User: How can a nanobody grip a surface where exposed greasy side chains sit among acidic ones? The target is a DNA topoisomerase type IA zinc finger domain-containing protein from Litoribacter ruber.

Target sequence: MKEIEVKDKQQYLRKNHPFGRKLGLEERKKCIHCDLVFLAGDYKVFKDRNGDEYICCPNAPECEGTVIDWVDVEG

Starting nanobody: QVQLVESGGGLVQAGGSLTLSCVASGRTLSNYVAGWFRQAPGKEREFVAAIFWSTGITNYADSVKGRFTISRDDAKNTVYLQMNSLKPEETAVYYCAAVEVEEYRRVKGYEFYWGQGTQVTVSS

Computed backbone of the complex, before any changes:
């Protein structure tokens, strides 16, 4: 897997996570795999050898969590 | 191949409640994300709610949070949408949708399974 840069992270997130609300990049989320609390805008995008892309937690590649593993932070 | 069948739509007064059901057949939803979208006349289909089956994580559109609750029943292979405090602008055809989780993790190239939809009409 190789990290790639996306030009408009807000739009990329909105278009590529249809089972989610319009998540602002300044909103806090928590990854259930590594317990990292992060701003949504700090997500990474990885591409595999087949050209498939993944919206990943900021602790990637060590953490395997993707956008579907993000939960709201209490408080 | 998954087949989805919605039920529970109908006519309700503003402020009222309805429960939508979506029964899946063909495969269990245990490896799926399942949820609800809606489409009002002349508008694009919009996200309402989703549940990621294995983790139980739920997502809601901002407009419905606190009023709608998505839930699941593993034994019945069914996803539910409890809709409370309904507003006239929530009149729409509500569609059940599902995608295999491993397909969904890839941001491109996945296909949704869709139900035929159930009409919800909220009168004032």
């Amino acid at each position: 897997m190789k990290e790639i840069e996306v030009k408009d992270k807000q739009q990329y997130l909105r278009k590529n996570h249809p089972f989610g609300r319009k998540l602002g990049l300044e909103e806090r989320k928590k990854c259930i795999h590594c317990d990292l609390v992060f701003l949504a805008g700090d997500y990474k995008v990885f591409k595999d050898r087949n050209g498939d892309e993944y919206i990943c937690c900021p602790n990637a590649p060590e953490c395997e969590g993707t956008v579907i593993d993000w939960v709201d932070v209490e408080g | 191949q998954v087949q989805l069948v919605e039920s529970g739509g109908g006519l309700v007064q503003a402020g009222g409640s309805l429960t939508l059901s979506c029964v899946a057949s063909g495969r269990t939803l245990s490896n799926y994300v399942a949820g609800w979208f809606r489409q009002a006349p002349g508008k694009e289909r919009e996200f309402v709610a989703a549940i990621f089956w294995s983790t139980g994580i739920t997502n809601y559109a901002d407009s419905v949070k606190g009023r709608f609750t998505i839930s699941r029943d593993d034994a019945k292979n069914t996803v539910y949408l409890q809709m409370n405090s309904l507003k006239p602008e929530e009149t729409a055809v509500y569609y059940c949708a599902a995608v295999e989780v491993e397909e969904y993790r890839r941001v491109k190239g996945y296909e949704f399974y869709w139900g035929q939809g159930t009409q919800v009409t909220v009168s004032s």

Expert: It has to cover the nonpolar patches while leaving charged groups a partner or access to water. Structures and outcomes here all come from computer prediction, with nothing measured in a lab. Numbering is sequential along each chain, not an antibody scheme.

User: The first step makes two nanobody replacements, I57->F in CDR2 and V107->Q in CDR3. What do the old residues touch?

Expert: I57 rests on target I32, D69 and V71. V107 lies against target Y12, N16 and E53 through I55, pairing backbones with E53. Predicted affinity is far lower, so the start remains the working design. No reliable pose emerges; glutamine may be too long and polar for valine's niche.

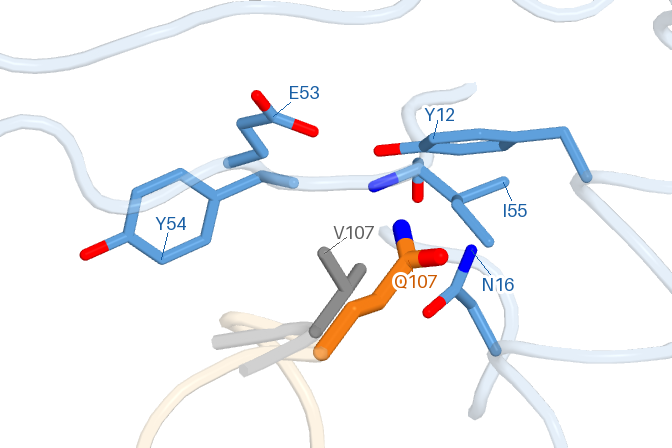
V107->Q is overlaid on the earlier pose near target Y12, N16 and E53 through I55, with the old side chain gray, the new orange and the target blue. Throughout, dashed lines are the polar contacts of just the one model drawn; the text goes by what most predictions agree on, which may be fewer bonds.

User: What about V101->Y with R105->K, both in CDR3?

Expert: V101 grazes target I68. R105 meets target Y54 and I68, hydrogen-bonds to T66 and forms a salt bridge with D69. The pair is predicted to strengthen binding and enters the working design. In a shifted pose, Y101 hydrogen-bonds to target H33 and D69, while K105 keeps only packing contacts. Tyrosine's reach plausibly outweighs the lost salt bridge.

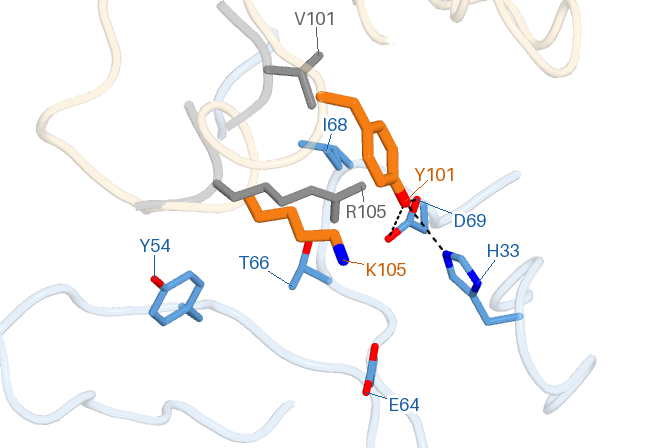
V101->Y and R105->K appear with target H33, Y54, T66, I68 and D69.

User: And Y104->F with R106->L, in the same loop?

Expert: Y104 covers target P18, F19 and I68 and hydrogen-bonds to the P18 backbone. R106 lies on target Y54 and forms a salt bridge with D52. The predicted effect is strongly negative, so neither stays. There is no dependable pose to inspect, but leucine may be a poor neighbor for the aspartate.

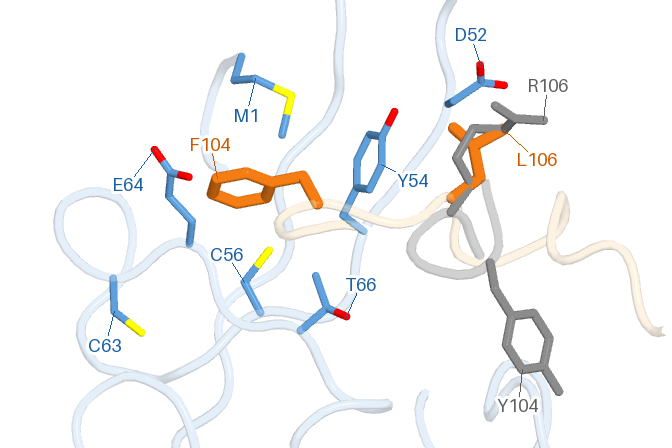
Y104->F and R106->L are shown with target D52, Y54, E64 and T66.

User: Suppose F52->Y in CDR2 accompanies Y104->W?

Expert: F52 touches target F19 and I68, which Y104 also covers. Predicted affinity is essentially unchanged, and the working design stands. Y52 gains a hydrogen bond to the target I68 backbone, while W104 keeps its packing but loses the bond to target P18. These may cancel.

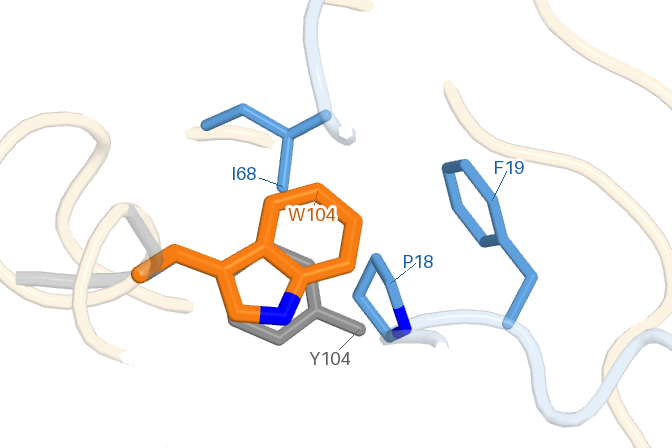
Y104->W is drawn against target P18, F19 and I68.

User: How does V107->I fare with Y110->G in CDR3?

Expert: V107 sits by target N16 and E53 through I55, and Y110 brushes target P18. The step is expected to reduce affinity sharply and is dropped. I107 keeps valine's contacts and adds target Y12, while G110 has no lasting contact. Glycine may loosen the loop, though the contacts hardly explain so large a loss.

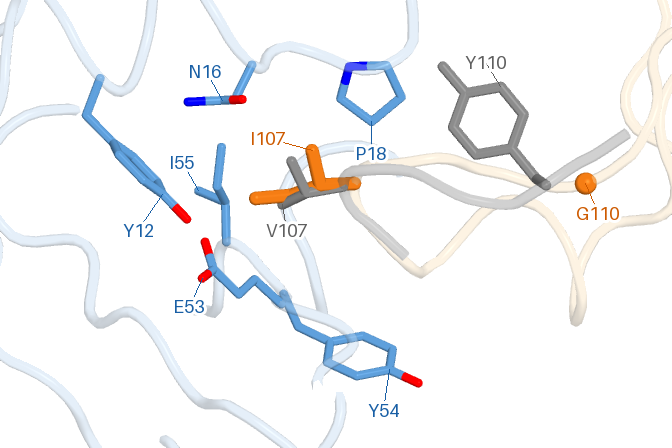
V107->I and Y110->G appear beside target Y12, N16, P18 and E53 through I55.

User: What if Y104->W comes with I57->L?

Expert: I57 touches target I32, and Y104 covers the patch around target F19. This pairing is predicted to weaken binding greatly and is discarded. L57 adds target V71, but the pose shifts and W104 moves to target M1, Y54, C56 and E64. Tryptophan was tolerated earlier, so leucine or the combination may be responsible.

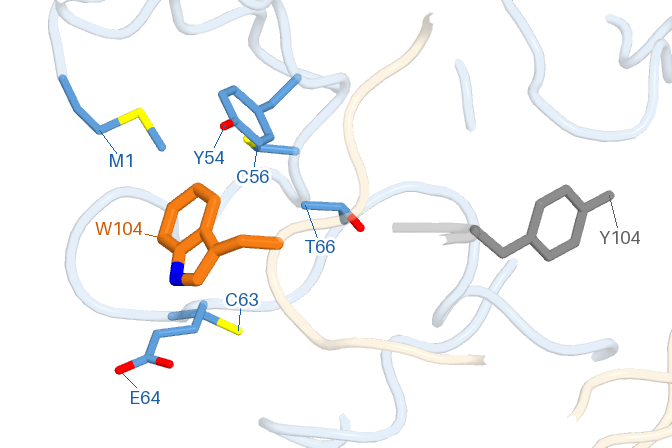
Y104->W is shown near target M1, Y54, C56 and E64, with the old binder overlaid on the new pose.

User: And K105->I with R106->N?

Expert: K105 lies along target Y54, T66 and I68, while R106 pairs with target D52. Predicted affinity is much lower, and both are set aside. No convincing pose forms. Removing two positive charges beside an acidic surface is a plausible cause.

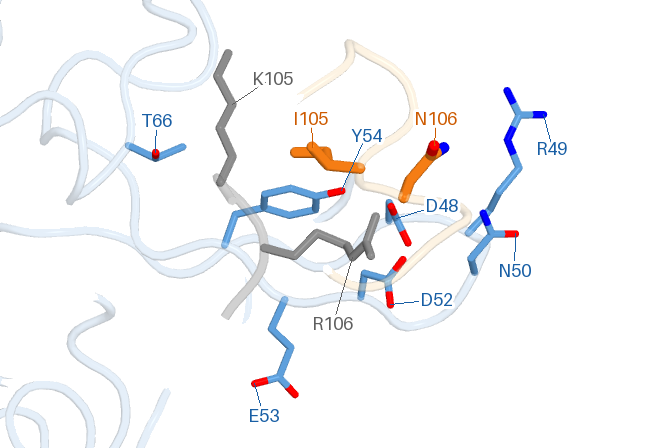
K105->I and R106->N are overlaid on the earlier pose near target D52, Y54 and T66.

User: What happens with Y101->F and R106->K?

Expert: Y101 hydrogen-bonds to target H33 and D69, and R106 bridges to target D52. The predicted effect is heavily negative, so the working design holds. K106 preserves the salt bridge, whereas F101 loses its hydrogen bonds. That points toward the missing hydroxyl, without clearing lysine.

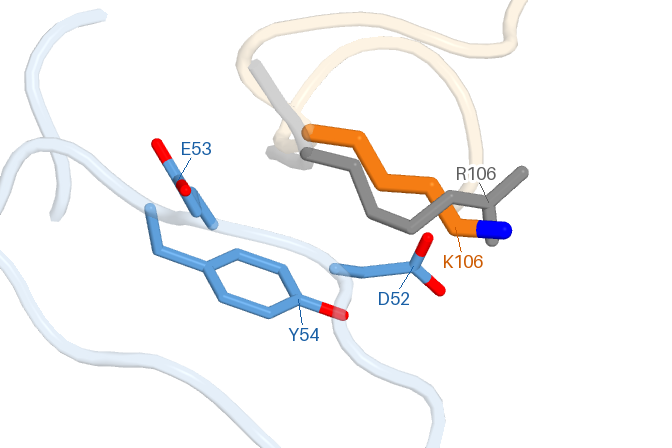
R106->K is drawn with target D52, E53 and Y54.

User: How about E103->S and Y104->L in CDR3?

Expert: E103 has no steady partner, and Y104 still covers target P18, F19 and I68. Together they are expected to enhance affinity, and both join the working design. L104 covers the same patch without a hydrogen bond, and S103 makes no stable contact. Leucine may fit better, or removing a negative charge may help near this acidic target.

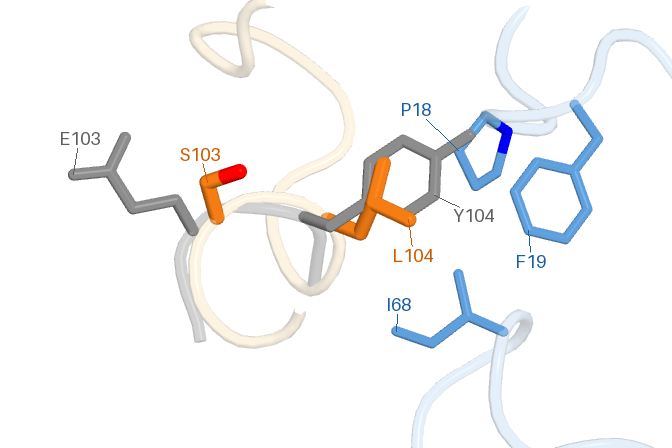
E103->S and Y104->L appear with target P18, F19 and I68.

User: What of K105->N with V107->I?

Expert: K105 now touches target Y54 and T66, and V107 pairs backbones with target E53. Predicted affinity is substantially lower, so neither is kept. N105 touches only target I68, and I107 loses the backbone bond. Giving up lysine's length and charge may unsettle this stretch.

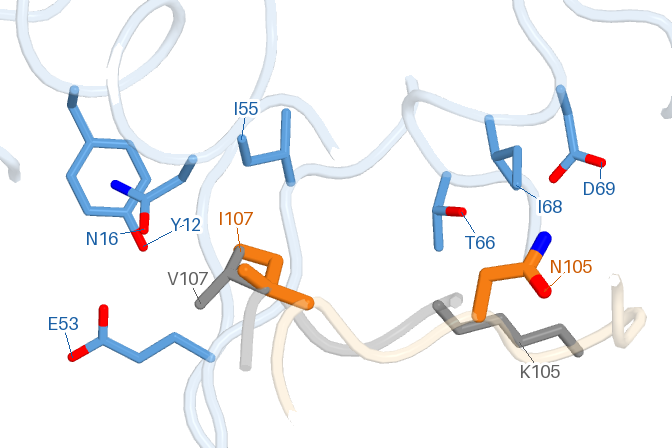
K105->N and V107->I are shown among target N16, E53, I55, T66 and I68.

User: And F52->I with T55->M, both in CDR2?

Expert: F52 leans on target I68, while T55 has no consistent contact. The predicted effect is positive, and the working design takes both. I52 only skims the target, but M55 reaches target I32 and H33. Methionine's long nonpolar chain probably adds useful packing, though neither replacement is tested alone.

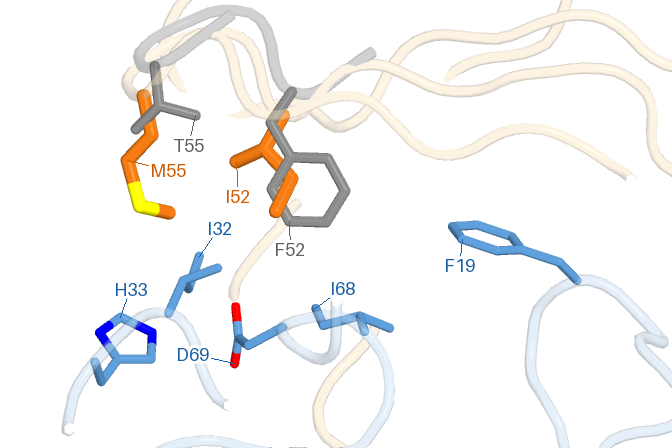
F52->I and T55->M are drawn near target I32, H33, I68 and D69.

User: What do L104->E and Y110->H do?

Expert: L104 covers target P18, F19 and I68, and Y110 rests on target P18. They are predicted to weaken binding severely and are left out. Both new residues keep those neighbors, but glutamate puts a charge against nonpolar groups, which likely costs it favorable contact with water.

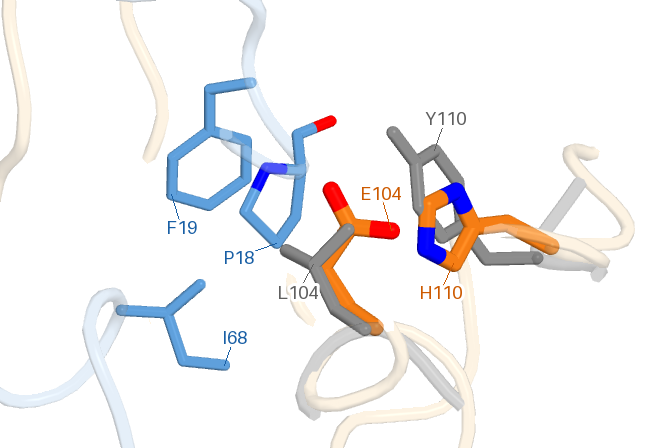
L104->E and Y110->H appear against target P18, F19 and I68.

User: Suppose Y101->F is paired with L104->Y?

Expert: Y101 bonds to target H33 and D69, and L104 sits by target F19. Predicted affinity is far lower, leaving the working design as it is. F101 loses the hydrogen bonds, and in a shifted pose Y104 moves toward target Y54, C56 and E64. Tyrosine served at 104 before, so suspicion again falls on the hydroxyl missing from 101.

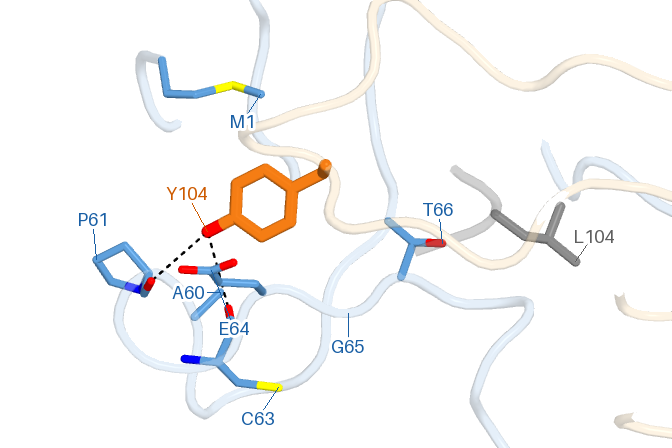
L104->Y is shown near target P61, C63, E64 and T66, with the old binder overlaid on the new pose.

User: And R106->Y with K108->I in CDR3?

Expert: R106 now lies on target D52 and Y54 without a salt bridge, and K108 just reaches target N16. A large reduction in affinity is expected, and neither carries forward. The pose is too uncertain to read, though losing two positive charges may again matter.

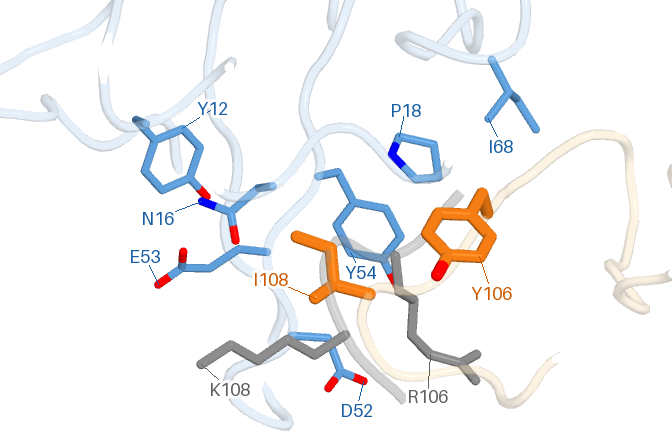
R106->Y and K108->I are overlaid on the earlier pose near target N16, D52 and Y54.

User: What if R106->Y comes with L104->A?

Expert: R106 meets target D52 and Y54, and L104 covers the target F19 patch. The predicted effect is strongly negative, so both are dropped. Y106 keeps arginine's neighbors without its charge, and A104 scarcely reaches the patch. Alanine is probably too small, but either could contribute.

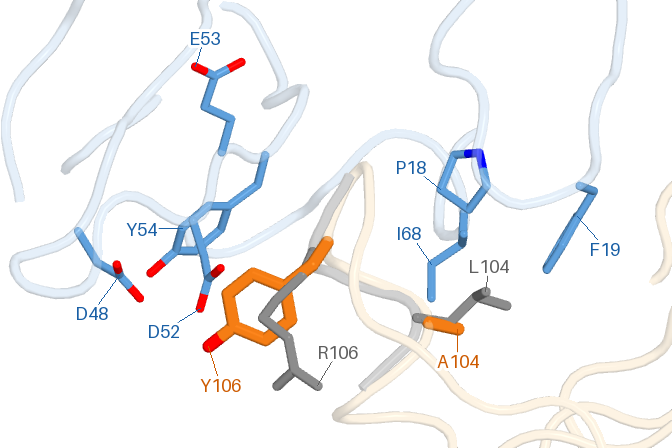
L104->A and R106->Y appear with target P18, F19, D52, Y54 and I68.

User: How does A50->T in CDR2 fare with V107->I?

Expert: A50 touches target F19, and V107 lies along target E53 through I55. Predicted affinity is about the same, so the working design stays. T50 still meets target F19, and I107 keeps the backbone bond. Isoleucine seems tolerable, suggesting that its partners mattered in the earlier losses.

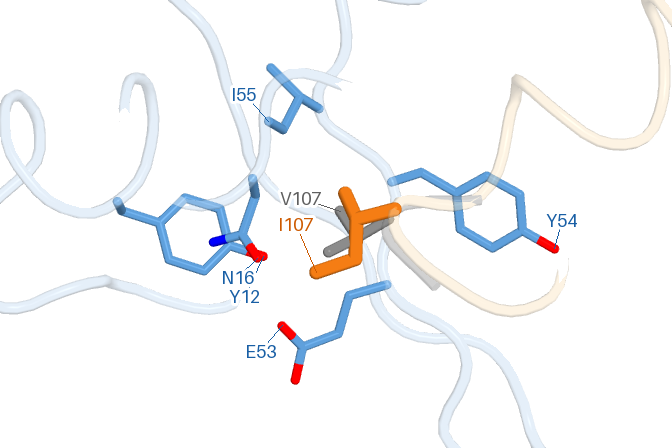
V107->I is drawn with target Y12, N16 and E53 through I55.

User: And Y101->H with V107->H?

Expert: Y101 bonds to target H33 and D69, and V107 to the target E53 backbone. The step is predicted to weaken binding markedly and is not adopted. H101 retains only the bond to target D69, while H107 loses its backbone pairing and nearly all its packing. Histidine seems too short at 101 and poorly shaped for 107.

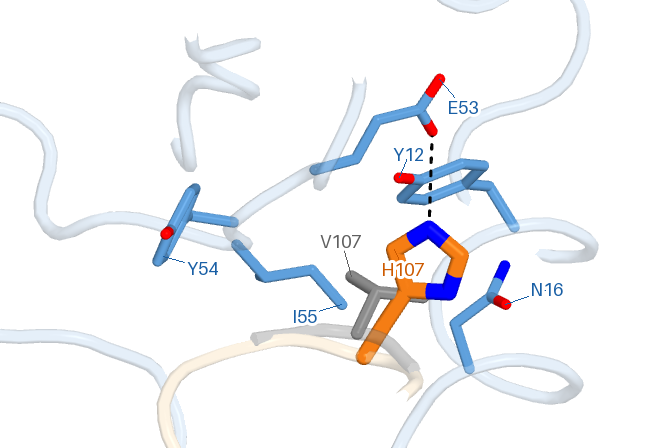
V107->H appears beside target Y12, N16 and E53 through I55.

User: Which design comes out best overall?

Expert: The one carrying F52->I, T55->M, V101->Y, E103->S, Y104->L and R105->K. Its predicted affinity is far higher than the start's, and its interface is confidently modelled.

Final nanobody: QVQLVESGGGLVQAGGSLTLSCVASGRTLSNYVAGWFRQAPGKEREFVAAIIWSMGITNYADSVKGRFTISRDDAKNTVYLQMNSLKPEETAVYYCAAVEYESLKRVKGYEFYWGQGTQVTVSS

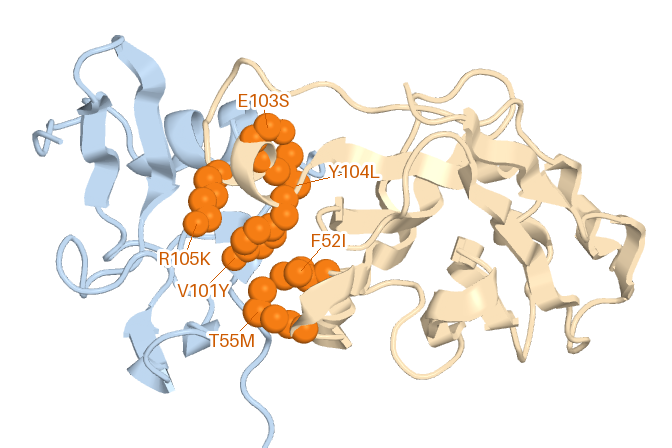
The final complex shows the target in pale blue, the binder in pale orange and the changed side chains as orange spheres.

User: So what does this target want from a binder?

Expert: The predictions favor a nonpolar cradle for target F19, built from binder V33, F37, F47, A50 and L104, with binder Y110 on target P18 and binder M55 and I57 on target I32. They favor tyrosine at binder 101, bonding to target H33 and D69, and a compact branched residue at binder 107, pairing backbones with target E53. Binder K105 and R106 offer long, positive side chains along target Y54, while framework D62 and K65 pair with target R21 and D72, respectively.

Since replacements come in pairs, individual blame is uncertain. Still, the predictions argue against removing the hydroxyl at binder 101, putting an acid or a tiny residue at 104, replacing R106, making 107 polar or stripping 110 to glycine.